How can a small protein grip a surface where positive charges, negative charges and exposed hydrophobic groups lie side by side? This site on an archaeal RNA 2',3'-cyclic phosphodiesterase combines strands bearing arginines and aromatic rings with loops containing serine, lysine and aspartate. A binder must cover it while compensating for the water that the polar groups lose.

Target sequence: MRAFIALCIPEQIRKSLYAELSGLAIRCGAKPIPEQNLHITLEFLGDISEDTANTVSSLMKSFEASSFEAKLGPVSTFGNKSSVAFVGLEKGAEDAASIQERLHSGLLNVTELLDIDKRVFVPHVSIARGQSKSLNKMAELSSKCWKGSELFIVNRMEFKKSILGKSSAAYETIFEKELL

Starting minibinder, 93 residues: NEEEEGLTGYERFELEAFRQVEEMVRQGKSAEEILAFLDALSAGEHPLPQAMYDAVADSKETGDPEKLKAKLREAREAVREEWRRAREERAAQ

Folding the sequences together gives this model.
């Protein structure tokens, strides 16, 4: 199963992101990420067995982290590294990074599938997918309709699998956890 | 497999995506079919390399599978160089 671990974004923030940016994405030639799929990825697990998924769920059951206050920032792109437009965490980035670091360390102790990925963790929400010219145009024009989110609380974490459709994915929650 | 040696989960995912796209090109799939595959594969999980997306999207204008193959080889090599640099940075820490 293709799986990942994410911090959840409250419904009102997901609705605001999608309402403000999906039309712009389409007009720029990009494909918006569906509202229900908006999240902050903590760890990409790739293709894992059910046994590995059970191990990850057990790790998450005992994992403890605090809720934190967050705010989404402006639209940007990763340049050549990735085929998305995203918004970063203007507030809460260090809290998200601390949770990710502890989660990653815990995962390395209980599974061999996570070869150490030491890329710098940049907490973000992917909002659209496309070719570079479309994403750059979207980022450029977005300042006219998106100034960032209101403050919100990150209080949930989910372990999810992707179910691939013809041109999209749906997510199924394997395990969920409220933050303290 | 030497190409997979020392890769992280993200890097293996990117490698597998290149292999699948290259196979779809060999099968004569259209750029639209390949983009739909890429959109489904990467939706909400891990973003795919920009150079791969751009190579496939640009091929809609030319319709030239040999030019697309060449662009995909370039994109794959650029991404492999990024993997090498990341490995070197990890070893230096």

All structures and outcomes here are computed predictions, plausible but not verified by measurement. Each trial makes one replacement in the parent sequence, meaning the best binder so far.

What happens on changing leucine 41 to phenylalanine in the binder's second helix?

Prediction: The modelled interaction gets stronger. Leu41 only grazes the target's Arg2 and Leu164, whereas Phe41 rests against Arg2 and hydrogen-bonds to it through the binder backbone. A flat ring probably suits arginine's flat, charged end. Phe41 is carried forward.

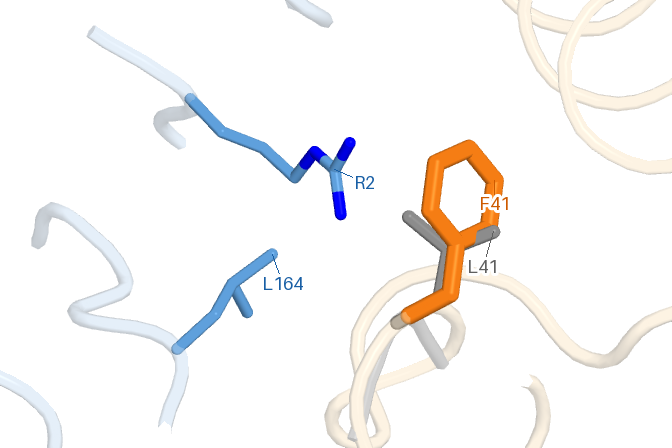
Leucine 41 (gray) to phenylalanine (orange), with target Arg2 and Leu164 in blue. Throughout, dashed lines are the polar contacts of just the one model drawn; the discussion ignores those that don't recur across predictions.

What is the effect of alanine 43 to glutamate, in the loop after that helix?

Prediction: Computed affinity is about the same. Glu43 keeps alanine's backbone hydrogen bond to target Tyr171 and adds a salt bridge to Arg2, a hydrogen bond to Ser162 and contact with Ala169. The cost of stripping water from the carboxylate may cancel these gains. Ala43 stays.

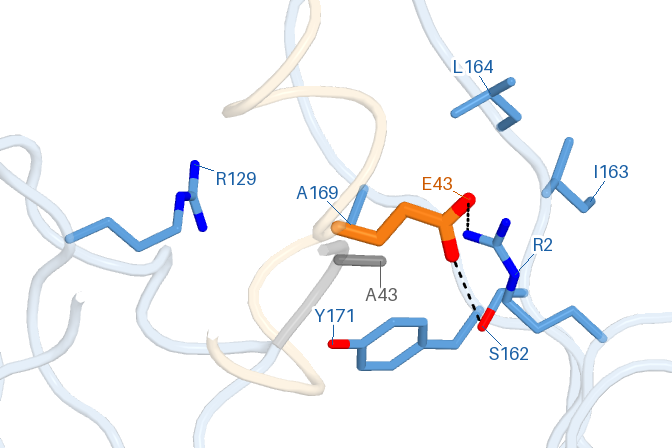
Alanine 43 to glutamate, with target Arg2, Ser162, Ala169 and Tyr171.

How does glutamate 45 to tyrosine fare in the same binder loop?

Prediction: The variant comes out level with the parent sequence. Glu45 touches target Phe4 and Phe44 and hydrogen-bonds to Ser162; tyrosine keeps only the Phe44 contact. A new hydrogen bond from the backbone of binder Gly44 to target Thr41 may help compensate. Glu45 is retained.

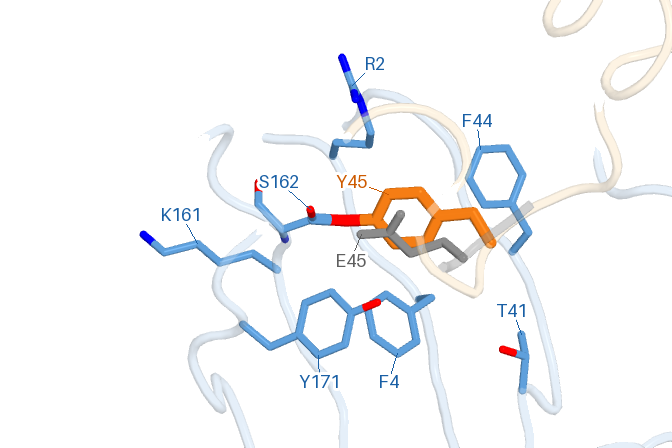
Glutamate 45 to tyrosine, with target Phe4, Thr41, Phe44 and Ser162.

What follows from glutamine 50 to aspartate in the binder's third helix?

Prediction: Predicted affinity decreases. Gln50 nestles among target Asn80, Ser82, Ser83 and Ser132 and hydrogen-bonds to the Gly130 backbone. The shorter aspartate bonds to Ser132 and the Ser82 backbone instead, and the binder shifts, losing some first-helix contacts. Glutamine's reach and hydrogen-donating amide may help set the pose, and it stays.

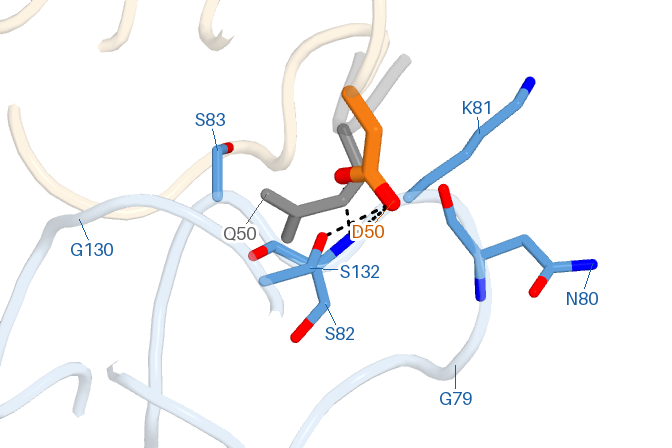
Glutamine 50 to aspartate, with target Asn80, Ser82, Gly130 and Ser132.

What does glutamate 45 to arginine do in the binder's loop?

Prediction: The variant falls far behind in the prediction. Glutamate sits against target Phe4 and Phe44 and bonds to Ser162, but with arginine the binder cannot be placed reliably. A long, positive side chain may fit poorly near target Arg2, where uncharged tyrosine is tolerated. The replacement is dropped.

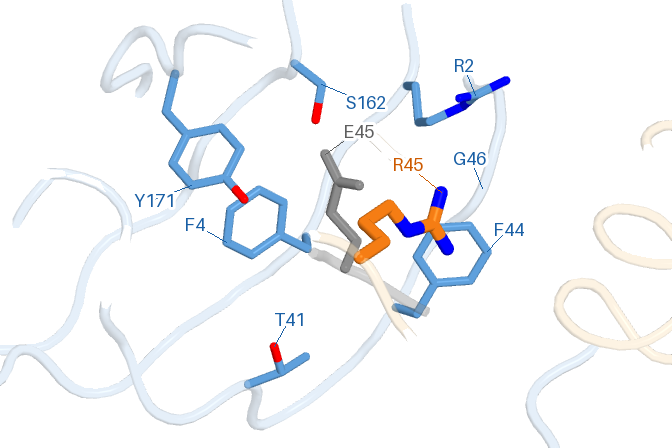
Glutamate 45 to arginine, overlaid on the parent's pose, with target Arg2, Phe4, Phe44 and Ser162.

How does the binder respond to glutamine 50 to lysine in its third helix?

Prediction: The modelled interaction gets weaker. Lysine still touches target Asn80, Ser82 and Ser132, but loses Ser83 and bonds to the backbone of Gly79 instead of Gly130. Since both charges fare worse, the neutral amide seems the better match for these loops. Gln50 remains.

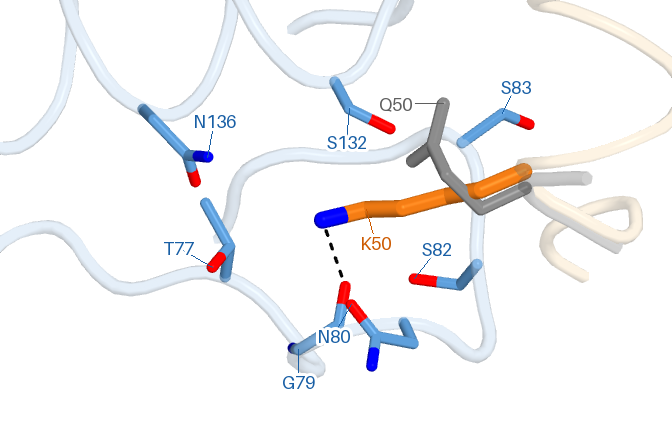
Glutamine 50 to lysine, with target Gly79, Asn80, Ser82 and Ser132.

What comes of tyrosine 10 to phenylalanine in the binder's first helix?

Prediction: Expected affinity hardly moves. Both rings lie against target Phe44 and Asp117, and phenylalanine also meets Arg119. Tyrosine's hydroxyl apparently contributes little. The parent sequence is unchanged.

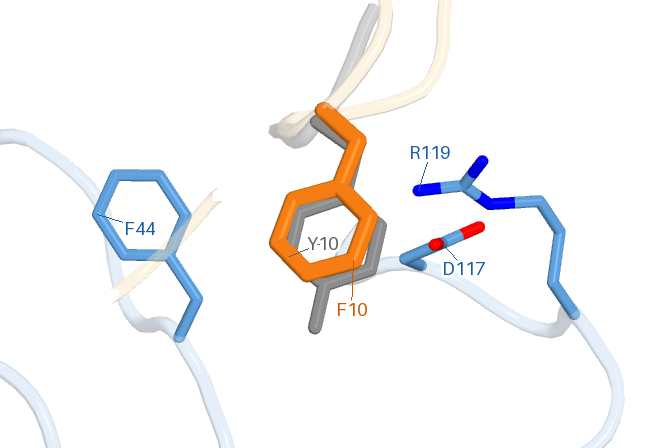
Tyrosine 10 to phenylalanine, with target Phe44, Asp117 and Arg119.

What about tyrosine 53 to glycine in the binder's third helix?

Prediction: Predicted affinity decreases sharply. Tyr53 covers target Ser83, Gly130 and Gln131, while the glycine variant has no dependable bound arrangement. Removing the side chain probably leaves a gap and may loosen the helix. Tyr53 stays.

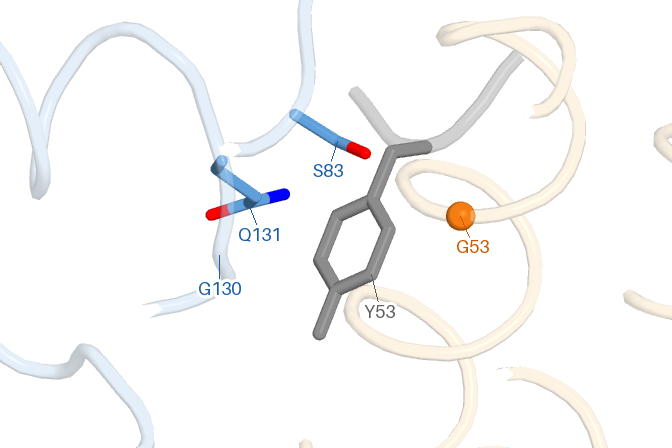
Tyrosine 53 to glycine, with target Ser83, Gly130 and Gln131.

At the same binder position, how does tyrosine 53 to serine compare?

Prediction: The modelled interaction gets much weaker, and the binder's placement is again too uncertain to assign contacts. Serine is probably too small to span the target surface from Ser83 to Gln131 as the ring does. It is not adopted.

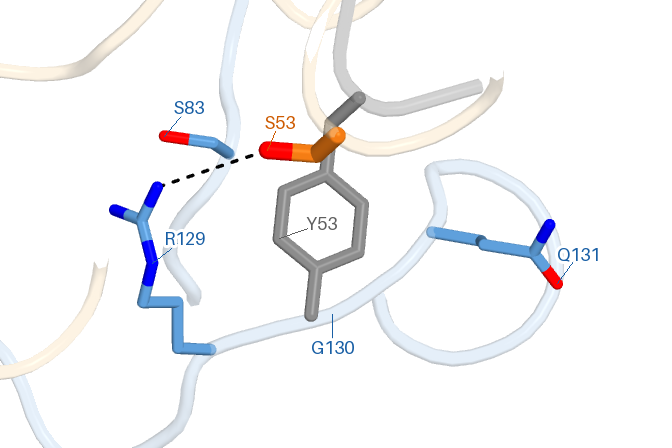
Tyrosine 53 to serine, with target Ser83, Arg129, Gly130 and Gln131.

What results from glycine 44 to alanine in the binder's loop?

Prediction: The two designs come out about even. Gly44 lightly brushes target His39, Arg129 and Tyr171; Ala44 hydrogen-bonds to Tyr171 through its own backbone. Elsewhere, binder Tyr10 and Asp54 lose packing against target Phe44 and Ser132, respectively, perhaps offsetting that bond. Gly44 is kept.

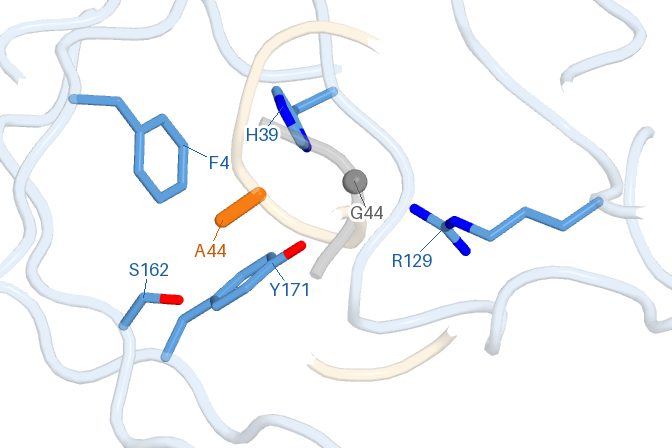
Glycine 44 to alanine, with target His39, Arg129 and Tyr171.

How does alanine 51 to valine play out in the binder's third helix?

Prediction: Modelled affinity holds steady. Ala51 has no lasting contact with the target, and valine only skims its Asn80, so the extra bulk probably buries little surface. Ala51 remains.

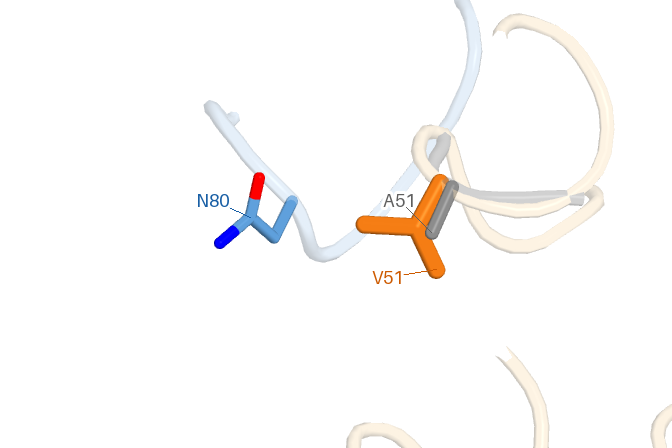
Alanine 51 to valine, with target Asn80.

What happens with phenylalanine 41 to isoleucine in the binder's second helix?

Prediction: Isoleucine comes out behind in the prediction. It leans on target Leu164 but gives up the packing and backbone hydrogen bond with Arg2. Binder Arg12 also loses its salt bridge to target Asp115. Hydrophobicity alone seems a poor substitute for the ring, and Phe41 stays.

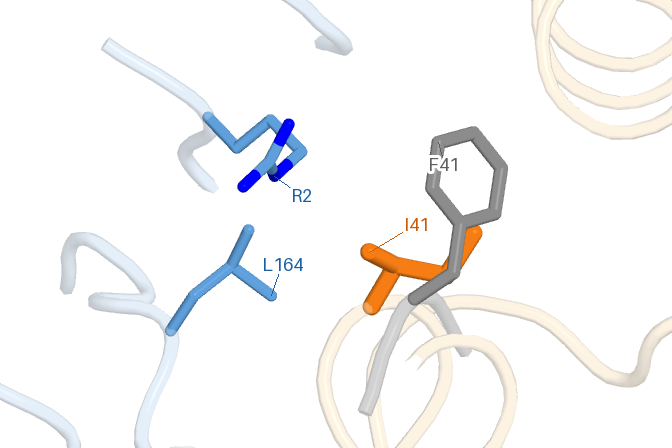
Phenylalanine 41 to isoleucine, with target Arg2 and Leu164.

What is the effect of tyrosine 53 to aspartate in the binder's third helix?

Prediction: Computed affinity is roughly unchanged. Aspartate loses the ring's contacts with target Gly130 and Gln131, but hydrogen-bonds to Ser83 and forms a salt bridge with Arg129. This charge pairing, unavailable to glycine or serine, may make up for the lost packing. The parent sequence keeps Tyr53.

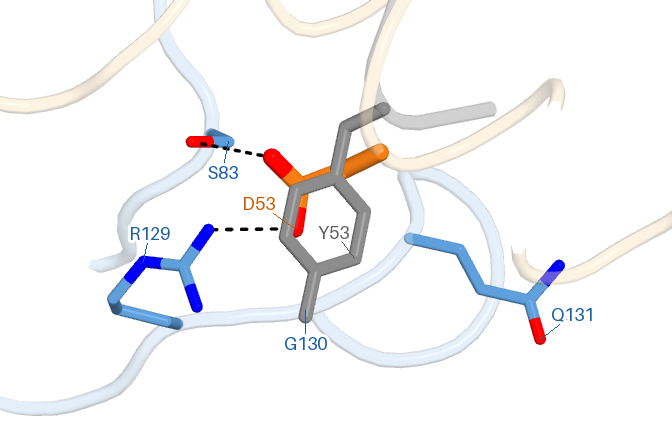
Tyrosine 53 to aspartate, with target Ser83, Arg129, Gly130 and Gln131.

How does tyrosine 10 to serine fare in the binder's first helix?

Prediction: Predicted affinity increases. The ring's contacts with target Phe44 and Asp117 give way to a hydrogen bond to Asp117. In the binder's loop, Ala43 now touches target Tyr171, and the backbones of Ser42 and Glu45 bond to target Arg129 and Thr41, respectively. A small hydroxyl-bearing side chain suits a carboxylate and may let the loop settle closer. Ser10 is carried forward.

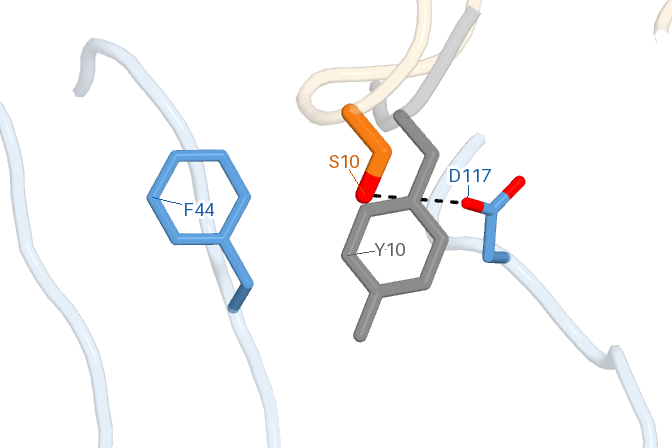
Tyrosine 10 to serine, with target Phe44 and Asp117.

What follows from aspartate 39 to tyrosine in the binder's second helix?

Prediction: Tyrosine comes out ahead in the prediction. Asp39 touches only target Lys31, whereas Tyr39 lies against both Lys31 and Arg129, and its backbone hydrogen-bonds to Arg129. Binder Tyr53 also gains contact with that arginine, though Ala43 loses target Tyr171. The ring probably offers these long, positive side chains a broad resting surface. Tyr39 joins the parent sequence.

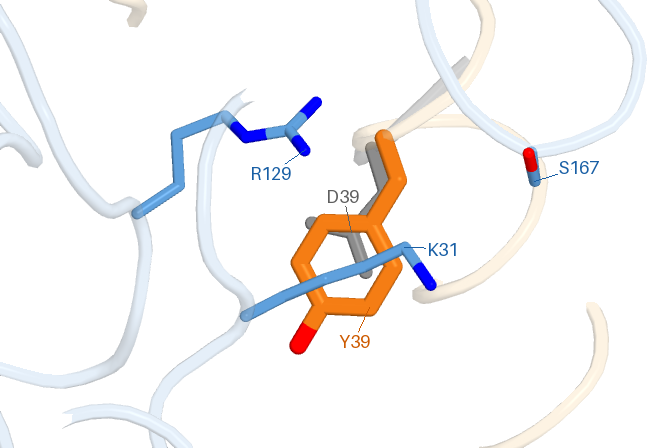
Aspartate 39 to tyrosine, with target Lys31, Arg129 and Ser167.

What does phenylalanine 41 to leucine do in the same binder helix?

Prediction: The modelled interaction gets far weaker. Phe41 here rests on target Arg2 and Leu164, and with leucine no trustworthy complex emerges. This fits a preference for a ring beside Arg2, but the contacts do not explain so large a loss, given that the starting design docks with leucine. Phe41 is retained.

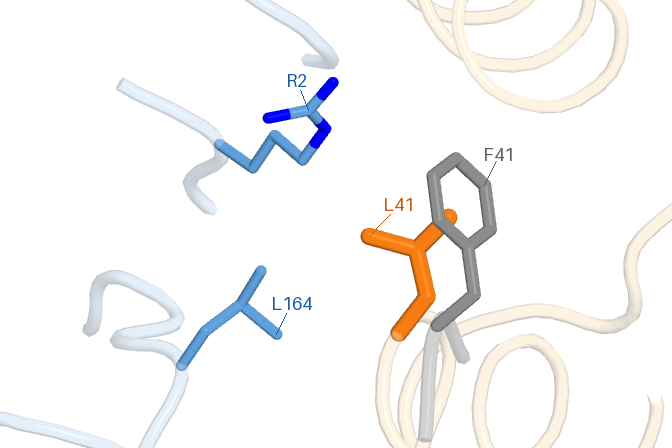
Phenylalanine 41 to leucine, with target Arg2 and Leu164.

The best design combines leucine 41 to phenylalanine, tyrosine 10 to serine and aspartate 39 to tyrosine. It comes out far ahead of the start in the prediction, with a confidently modelled interface.

Final sequence: NEEEEGLTGSERFELEAFRQVEEMVRQGKSAEEILAFLYAFSAGEHPLPQAMYDAVADSKETGDPEKLKAKLREAREAVREEWRRAREERAAQ

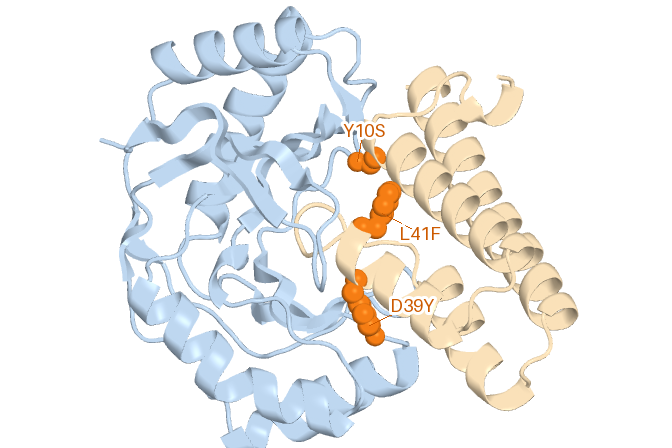
The final complex, with the target pale blue, the binder pale orange and side chains that differ from the start as orange spheres.

The predictions favor aromatic rings against this target's positive side chains: binder Phe41 on target Arg2, Tyr39 on Lys31 and Arg129, and Tyr53 across Ser83, Arg129 and Gly130. At binder position 53, an aspartate paired with target Arg129 does about as well in the one background tried. At position 10, small, polar serine is preferred to a ring, although its bond to target Asp117 is not a clear feature of the final complex.

The predictions also favor neutral glutamine at binder position 50, reaching the target's Gly130 backbone. Position 45 suits glutamate, which lies against target Phe4, Phe44 and Tyr171 and bonds to Ser162, though tyrosine is tolerated in an earlier design. Hydrogen bonds from the backbones of binder Ala40 and Leu48 to target Ala169 and Ser83, and from binder Asp54 to target Ser132, also support the interface, but no trial probes those positions.

The choices to avoid in the binder are leucine or isoleucine at 41, arginine at 45, aspartate or lysine at 50, and glycine or serine at 53. The larger side chains tried at 43, 44 and 51 bring no predicted gain, even where they add hydrogen bonds or a salt bridge.